The target is a bacterial RNA methyltransferase of the TrmH family: MSRESGYLGIGVYNGKRTHNFGAIIRTARVFGADFVFSVGHRNPQEQSSIGAELTLPLFHFETIEAFIGSIPVNAQLVCVELATQAQDIRSYAHPSRAVYLLGPEDGALPSSILRRHDTLLLPGAHPLNLAMAATVVLYDRWFKGPQPLP

The starting design is a 93-residue minibinder: MIILIVEDATLNRLKNGYVNLIIYLRYEENGKIKRIRTVAQGSAKKSELVDDPEFLRSYIQKYAGIYSSSGKFKVPDLSDELIEKIREEIKKE

This is the structural model for those sequences.
């Protein structure tokens, strides 16, 4: 009941590198995400026991449409795009029920999705690695929250 | 072998009147009580989950993400009792 009022997912669209997905799983666990997911491209970890061993569910969505349809009406999709015009994360107020979708290492999120949802920019001289970007987003959310993660 | 105990189940409302299911589970490992919250990431109508126990079983097996090929969790052991308990909890929604 108490922690259940929040909702926190994080995942990647068409991520190609398995070690990035593995790192995202680990950082998601550190910051108390409810689940990790992939959209489009499958990752080998999805067929392993790693989710059960870390008590962190792993999900796969074949299409972006299936993923969008899975988001509860009272939760917000927040996009993270490594090199796209976006809101600066430093002043962003994270929703209490949020699902974060990271763009792929070698491409971009669909423009129709980016136009319809908040998109975060992680400022820096150079783009961060995908898994490091996930960590920055989750840390920033934790730091700004009224109740820190356990 | 880890035995999962249902503590609660609730629904997320999705667009167009569909739902998905949040399941709150408890288990004991090495003398410690541990808890899992998982979301069955498939859309369904509430009536399908409530009125058809076999549909609910298949739905959880397919979408809940709380299974292990290594045998740590026994998702295939979704007992009739466990399914009925989940069904009763979501009827309260």

The site combines strand residues of the target (Tyr7, Phe35, Phe59, Arg97) with neighboring loops. At the start, the binder's first strand runs beside target Pro72 and Val73, while its third reaches target Asp34, Tyr7 and Thr55. All structures and outcomes here are computed, and no experiment backs them. Each candidate is made from the best design so far, the template, and compared with it.

What does S69Y do in a binder loop? It is predicted to stabilize the complex, and becomes the template. Ser69 had no steady partner, and the larger tyrosine only brushes target Gln47, Ser48 and Ser49. Binder Asn20 loses a hydrogen bond to the target's Ser70 backbone, while binder Arg37 is no longer near the like charge of target Arg97. Less repulsion may help, but the contacts offer no clear explanation.

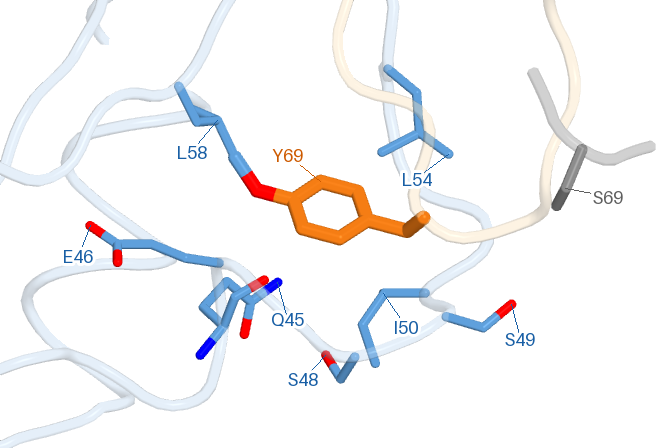
S69Y near target Ser48, Ser49 and Leu54, with the old side chain in gray, the new one in orange and target residues in blue. In every panel, a dashed line is a polar contact in that particular model; the text follows the consensus of the predictions, so the two can differ.

How does L14D fare on the first strand? The calculation strongly disfavors it. Binder Leu14 rests against target Pro72, and with aspartate there is no reliable pose. A proline ring offers a nonpolar surface, which probably cannot repay the cost of stripping water from a carboxylate.

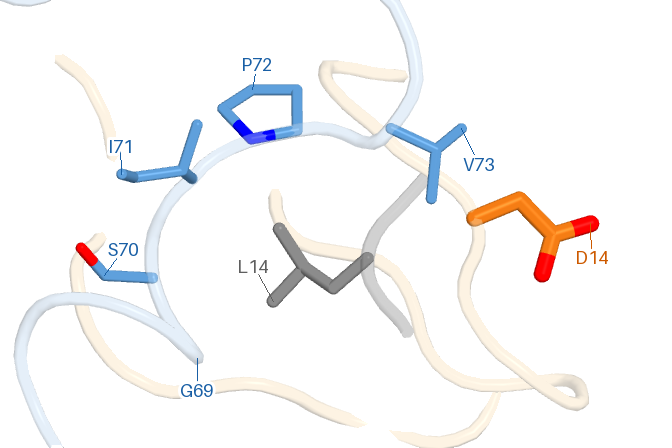
L14D, overlaid on the template's pose, beside target Ile71, Pro72 and Val73.

What about R37Y, on the third strand? The modelled interaction gets much weaker, and the binder's placement becomes uncertain. Its Arg37 forms a salt bridge with target Asp34 and a hydrogen bond to the target's Gly6 backbone. Tyrosine has no positive charge, so it presumably cannot do both jobs.

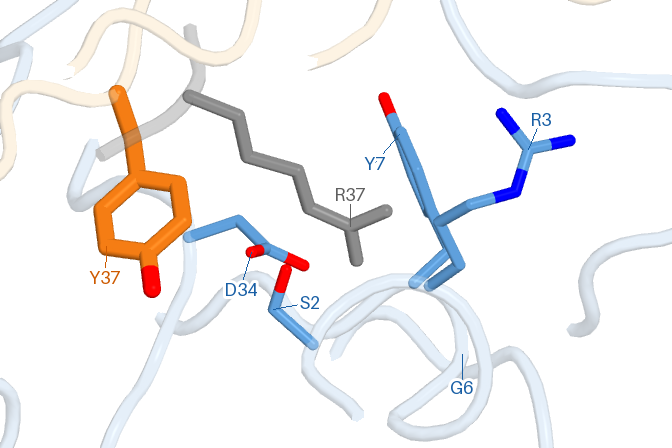
R37Y with target Gly6, Tyr7 and Asp34.

How do the three replacements R13A/I22Y/I66L work together? They are predicted to destabilize the complex severely, leaving no dependable pose. In the template, binder Arg13 pairs backbone to backbone with target Val73, and binder Ile22 and Ile66 lie against target Tyr7 and Pro57 respectively. Alanine could in principle keep a backbone bond, and the other two replacements reshape packing surfaces, but their effects cannot be separated.

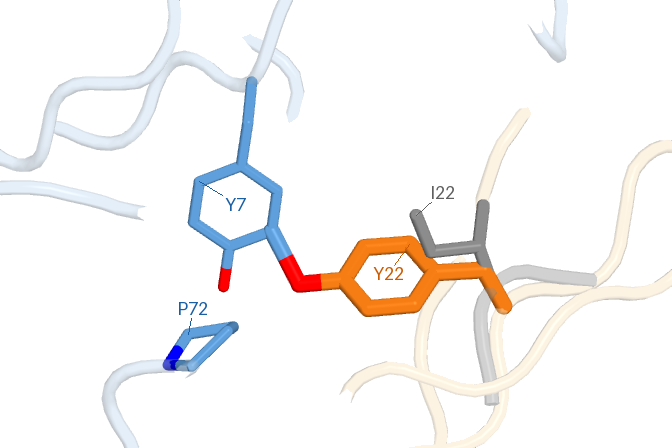
I22Y with target Tyr7 and Pro72.

What follows from the charge reversal K15E? It is heavily disfavored by the calculation, which finds no convincing pose. Binder Lys15 sits in a loop and only grazes target Ile68 and Val73. Such light contacts do not account for so large an effect.

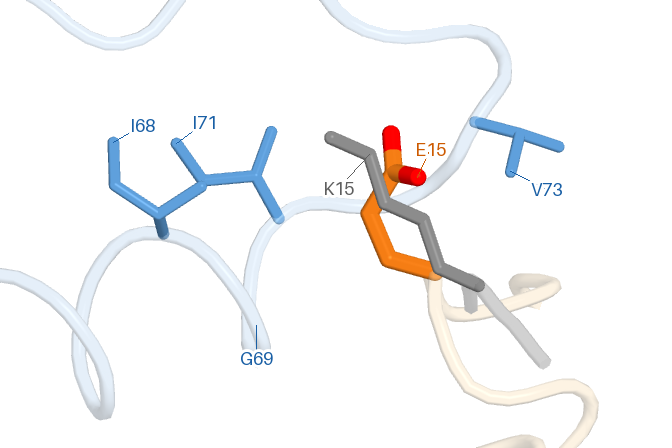
K15E near target Ile68, Gly69, Ile71 and Val73.

What is the effect of V39D, on the third strand? The modelled interaction gets weaker, with no well-defined pose. Binder Val39 nestles against target Tyr7 and Phe35. These rings suit a hydrocarbon side chain, and a negative charge is likely a poor neighbor for them.

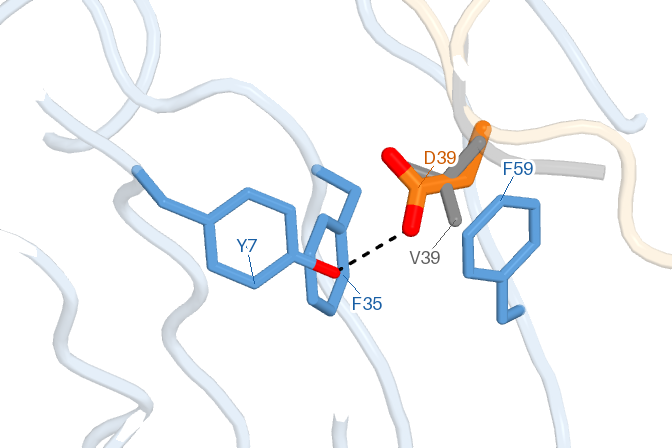
V39D among target Tyr7, Phe35 and Phe59.

Where does R13K/T38S/Y69S lead? This candidate is predicted to destabilize the complex, and the pose shifts. Binder Lys13 keeps the backbone bond to target Val73 and also leans on that residue. Binder Ser38 loses the threonine's faint contact with target Pro57 and Phe59, while the restored binder Ser69 skims target Ser49 and Gly51. Undoing the earlier tyrosine may contribute, though the other two replacements could as well.

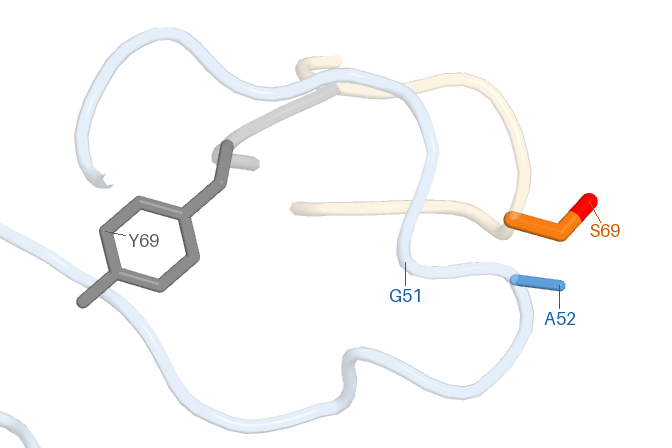
Y69S near target Gly51 and Ala52, with the old binder overlaid on the new pose.

What happens with L14I, which swaps one isomer for another? The calculation disfavors it by a wide margin, and no trustworthy pose remains. Isoleucine is as hydrophobic as the binder leucine lying on target Pro72, but it branches closer to the backbone. This suggests that the position depends on shape as well as on nonpolar character.

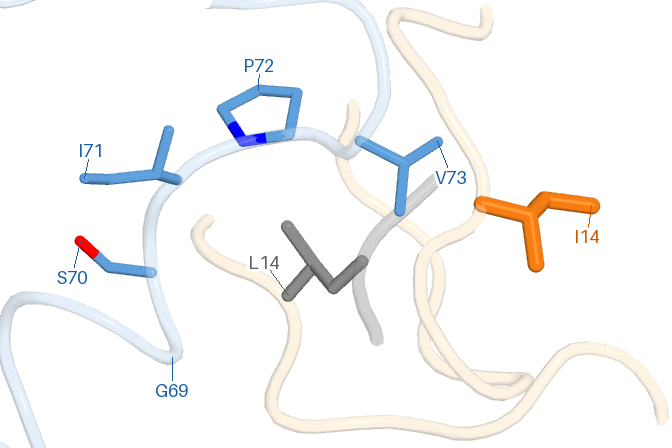
L14I, overlaid on the template's pose, beside target Ser70, Ile71 and Pro72.

How does Q41K play out in the loop after the third strand? The modelled interaction is essentially unchanged, so the template stays. Binder Gln41 lay on target Phe59, whereas lysine lies along target Phe35, Phe59 and Ser70 and hydrogen-bonds to target Tyr7 and Ser70. As the pose shifts, binder Asn20 regains its bond to the target's Ser70 backbone, but binder Val39 leaves target Tyr7. The new bonds may be offset by that loss and by the cost of a charge among rings.

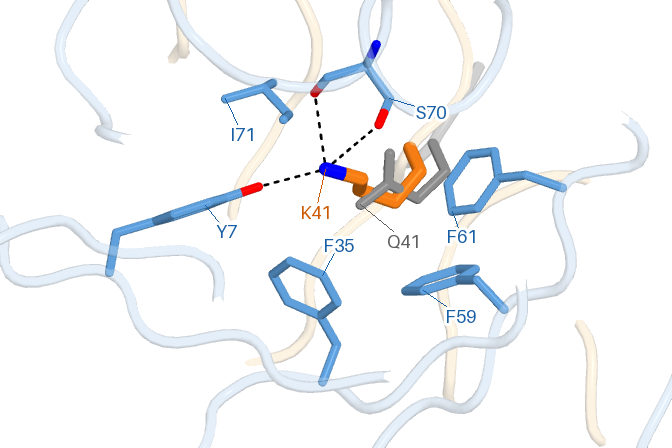
Q41K with target Tyr7, Phe35, Phe59 and Ser70.

What comes of L14E/I36M/F73L? The modelled interaction weakens sharply, and the pose is unresolved. Binder Leu14 had rested on target Pro72 and binder Ile36 on target Thr55, while binder Phe73 lightly met target Leu54 and Thr55. Glutamate at position 14 is a plausible cause, given the aspartate result, but it is not tested alone.

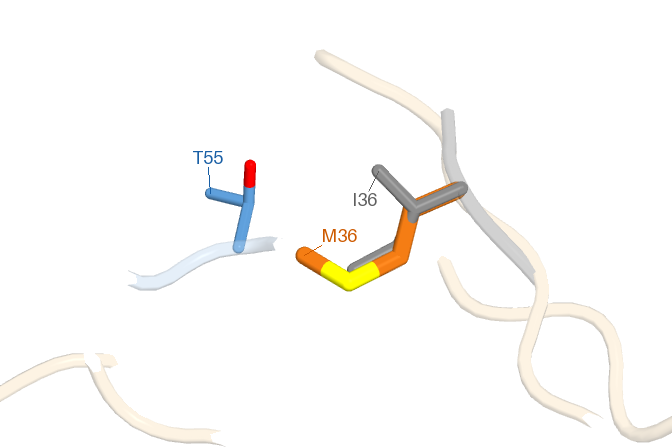
I36M, overlaid on the template's pose, beside target Thr55.

And L14V/Q41N/F73M? This set is predicted to destabilize the complex greatly, with no credible pose. It shortens the binder side chains facing target Pro72 and Phe59, and removes a ring from the edge of target Leu54 and Thr55. Valine branches early, as isoleucine does, so it may share that problem, though no single replacement can be blamed.

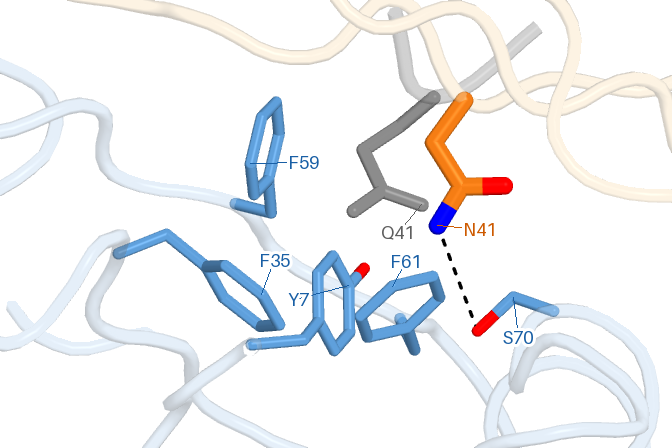
Q41N with target Phe35, Phe59 and Phe61.

What does Y27F do on the second strand? It is disfavored by the calculation. Binder Tyr27 sits against target Thr55, but phenylalanine finds no lasting partner. The pose shifts, and binder Val39 comes away from target Phe35. The hydroxyl may help seat the ring by this polar loop residue, although the template shows no hydrogen bond from it to the target.

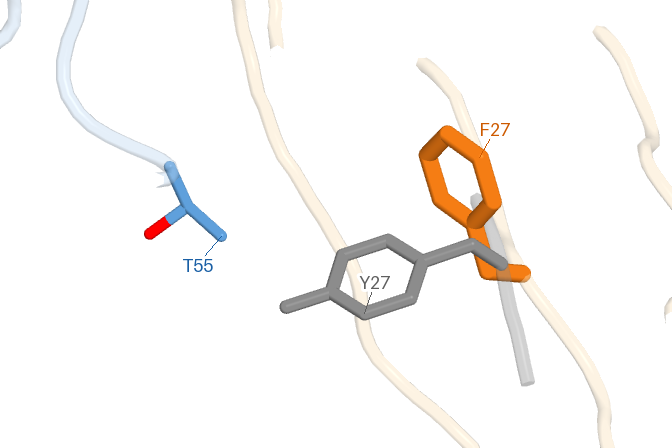
Y27F beside target Thr55.

How does the complex respond to N12S? The modelled interaction gets far weaker, and no firm pose emerges. Binder Asn12, on the first strand, both touches target Pro72 and hydrogen-bonds to target Arg97. Serine is polar too, but is probably too short to serve both partners.

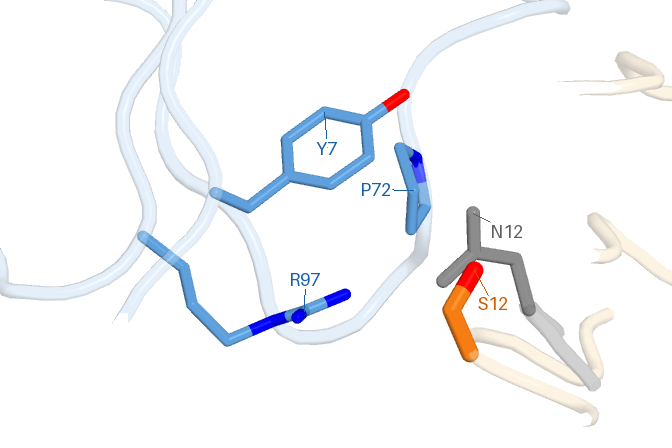
N12S, overlaid on the template's pose, with target Tyr7, Pro72 and Arg97.

What about an aromatic ring on that strand, with L14Y? The calculation strongly disfavors it and cannot place the binder with confidence. Rings often stack well on proline, yet tyrosine does not stand in for binder Leu14 on target Pro72. With aspartate and isoleucine also disfavored, a close fit to leucine's size and shape seems the likeliest reading.

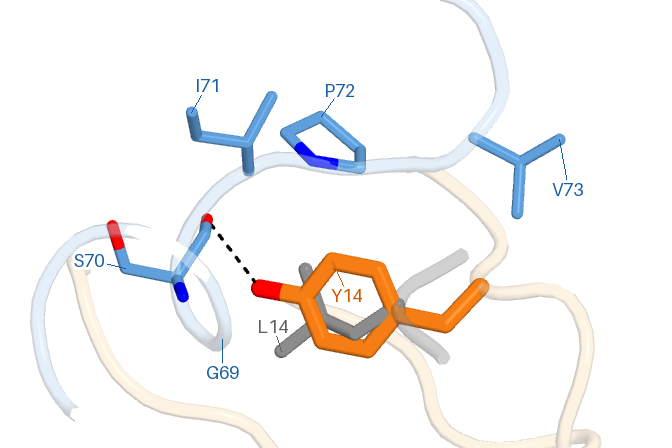
L14Y beside target Gly69, Ile71 and Pro72.

How does Q41F fare? It is predicted to stabilize the complex substantially, and becomes the template. Where binder Gln41 met only target Phe59, phenylalanine packs against target Phe35, Phe59, Phe61 and Ser70. Elsewhere, binder Thr10 gains contact with target Arg3, and binder Ser70 with target Ala52 and Glu53. Lysine reached much of the same patch without a net gain, which suggests that this aromatic cluster prefers an uncharged ring.

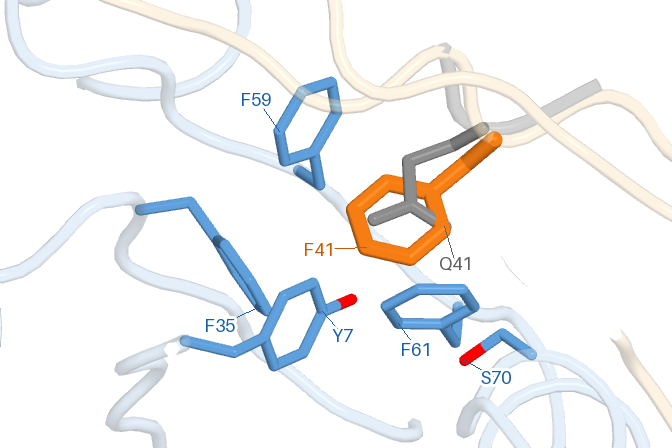
Q41F with target Phe35, Phe59, Phe61 and Ser70.

What does L14S/Y27N/F73Y do to this template? The modelled interaction gets much weaker, with no reliable pose. Here binder Leu14 lightly touches the target from Gly69 to Val73, while binder Tyr27 grazes target Thr55 and binder Phe73 presses against it. Other replacements at positions 14 and 27 were each disfavored alone, so either may matter, but the shares are unknown.

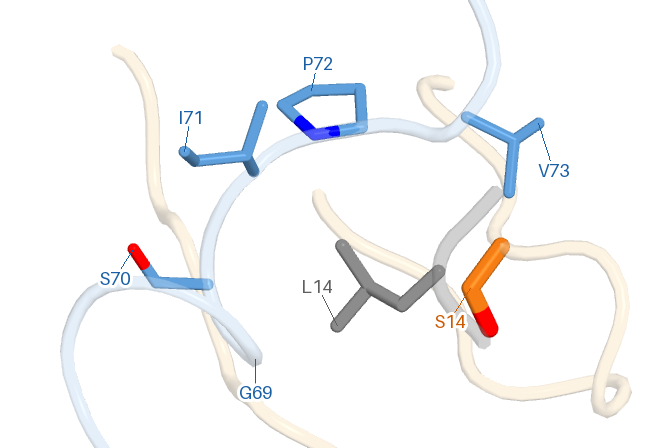
L14S, overlaid on the template's pose, along target Gly69 to Val73.

What is the result of R13L/Y69F/K72N? The calculation favors this candidate, and it is carried forward. Binder Leu13 keeps the backbone bond to target Val73 and adds side-chain packing there. Binder Phe69 settles on target Ala52 and Leu54, where tyrosine only brushed target Ser49, and binder Asn72 gives up the lysine's slight contact with target Glu53.

The pose also shifts. Binder Asn12 and Leu14 gain packing on target Tyr7 and Pro72 respectively, and binder Lys15 forms a backbone bond with target Gly69. Binder Ile36, Arg37 and Val39 lose packing on target Thr55, Asp34 and Tyr7, in that order. Better matching of nonpolar surfaces may explain the gain, but no one replacement can take the credit.

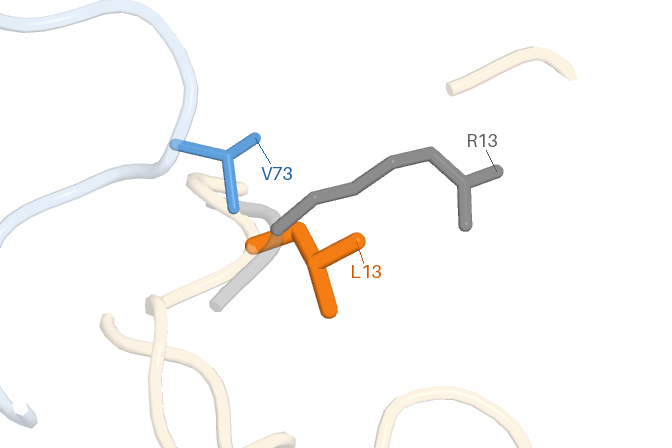
R13L beside target Val73.

That candidate is the best overall. It differs from the start by R13L/Q41F/S69F/K72N, and its modelled interaction is much stronger, with a confidently predicted interface.

Its sequence is: MIILIVEDATLNLLKNGYVNLIIYLRYEENGKIKRIRTVAFGSAKKSELVDDPEFLRSYIQKYAGIYSFSGNFKVPDLSDELIEKIREEIKKE

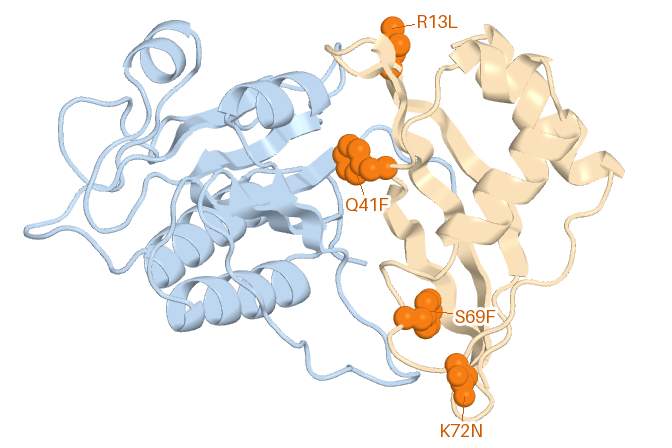
The final complex, with the target in pale blue, the binder in pale orange and the side chains that differ from the start as orange spheres.

The predictions favor a binder that follows the target's Gly69 to Val73 stretch with backbone hydrogen bonds, made here by binder residues 13, 15 and 16. Alongside these, they favor leucine at binder position 14 against target Pro72, and asparagine at 12 to reach target Arg97. Arginine at binder position 37 suits target Asp34 and the Gly6 backbone.

On the target's aromatic patch, the preference is for nonpolar side chains, with valine at binder position 39 and phenylalanine at 41, both meeting target Phe59 in the final model. Binder residues 67, 68 and 70 hydrogen-bond to target Glu53 and Thr55. Phenylalanine at binder position 69 and leucine at 13 fit their nonpolar partners, although their support comes only as part of a group.

The calculations argue against acidic residues at binder positions 14, 15 and 39, against shortening Asn12, and against trading Arg37 for tyrosine. Even the conservative replacements L14I and Y27F are disfavored, so similar chemistry is no guarantee of a similar predicted fit.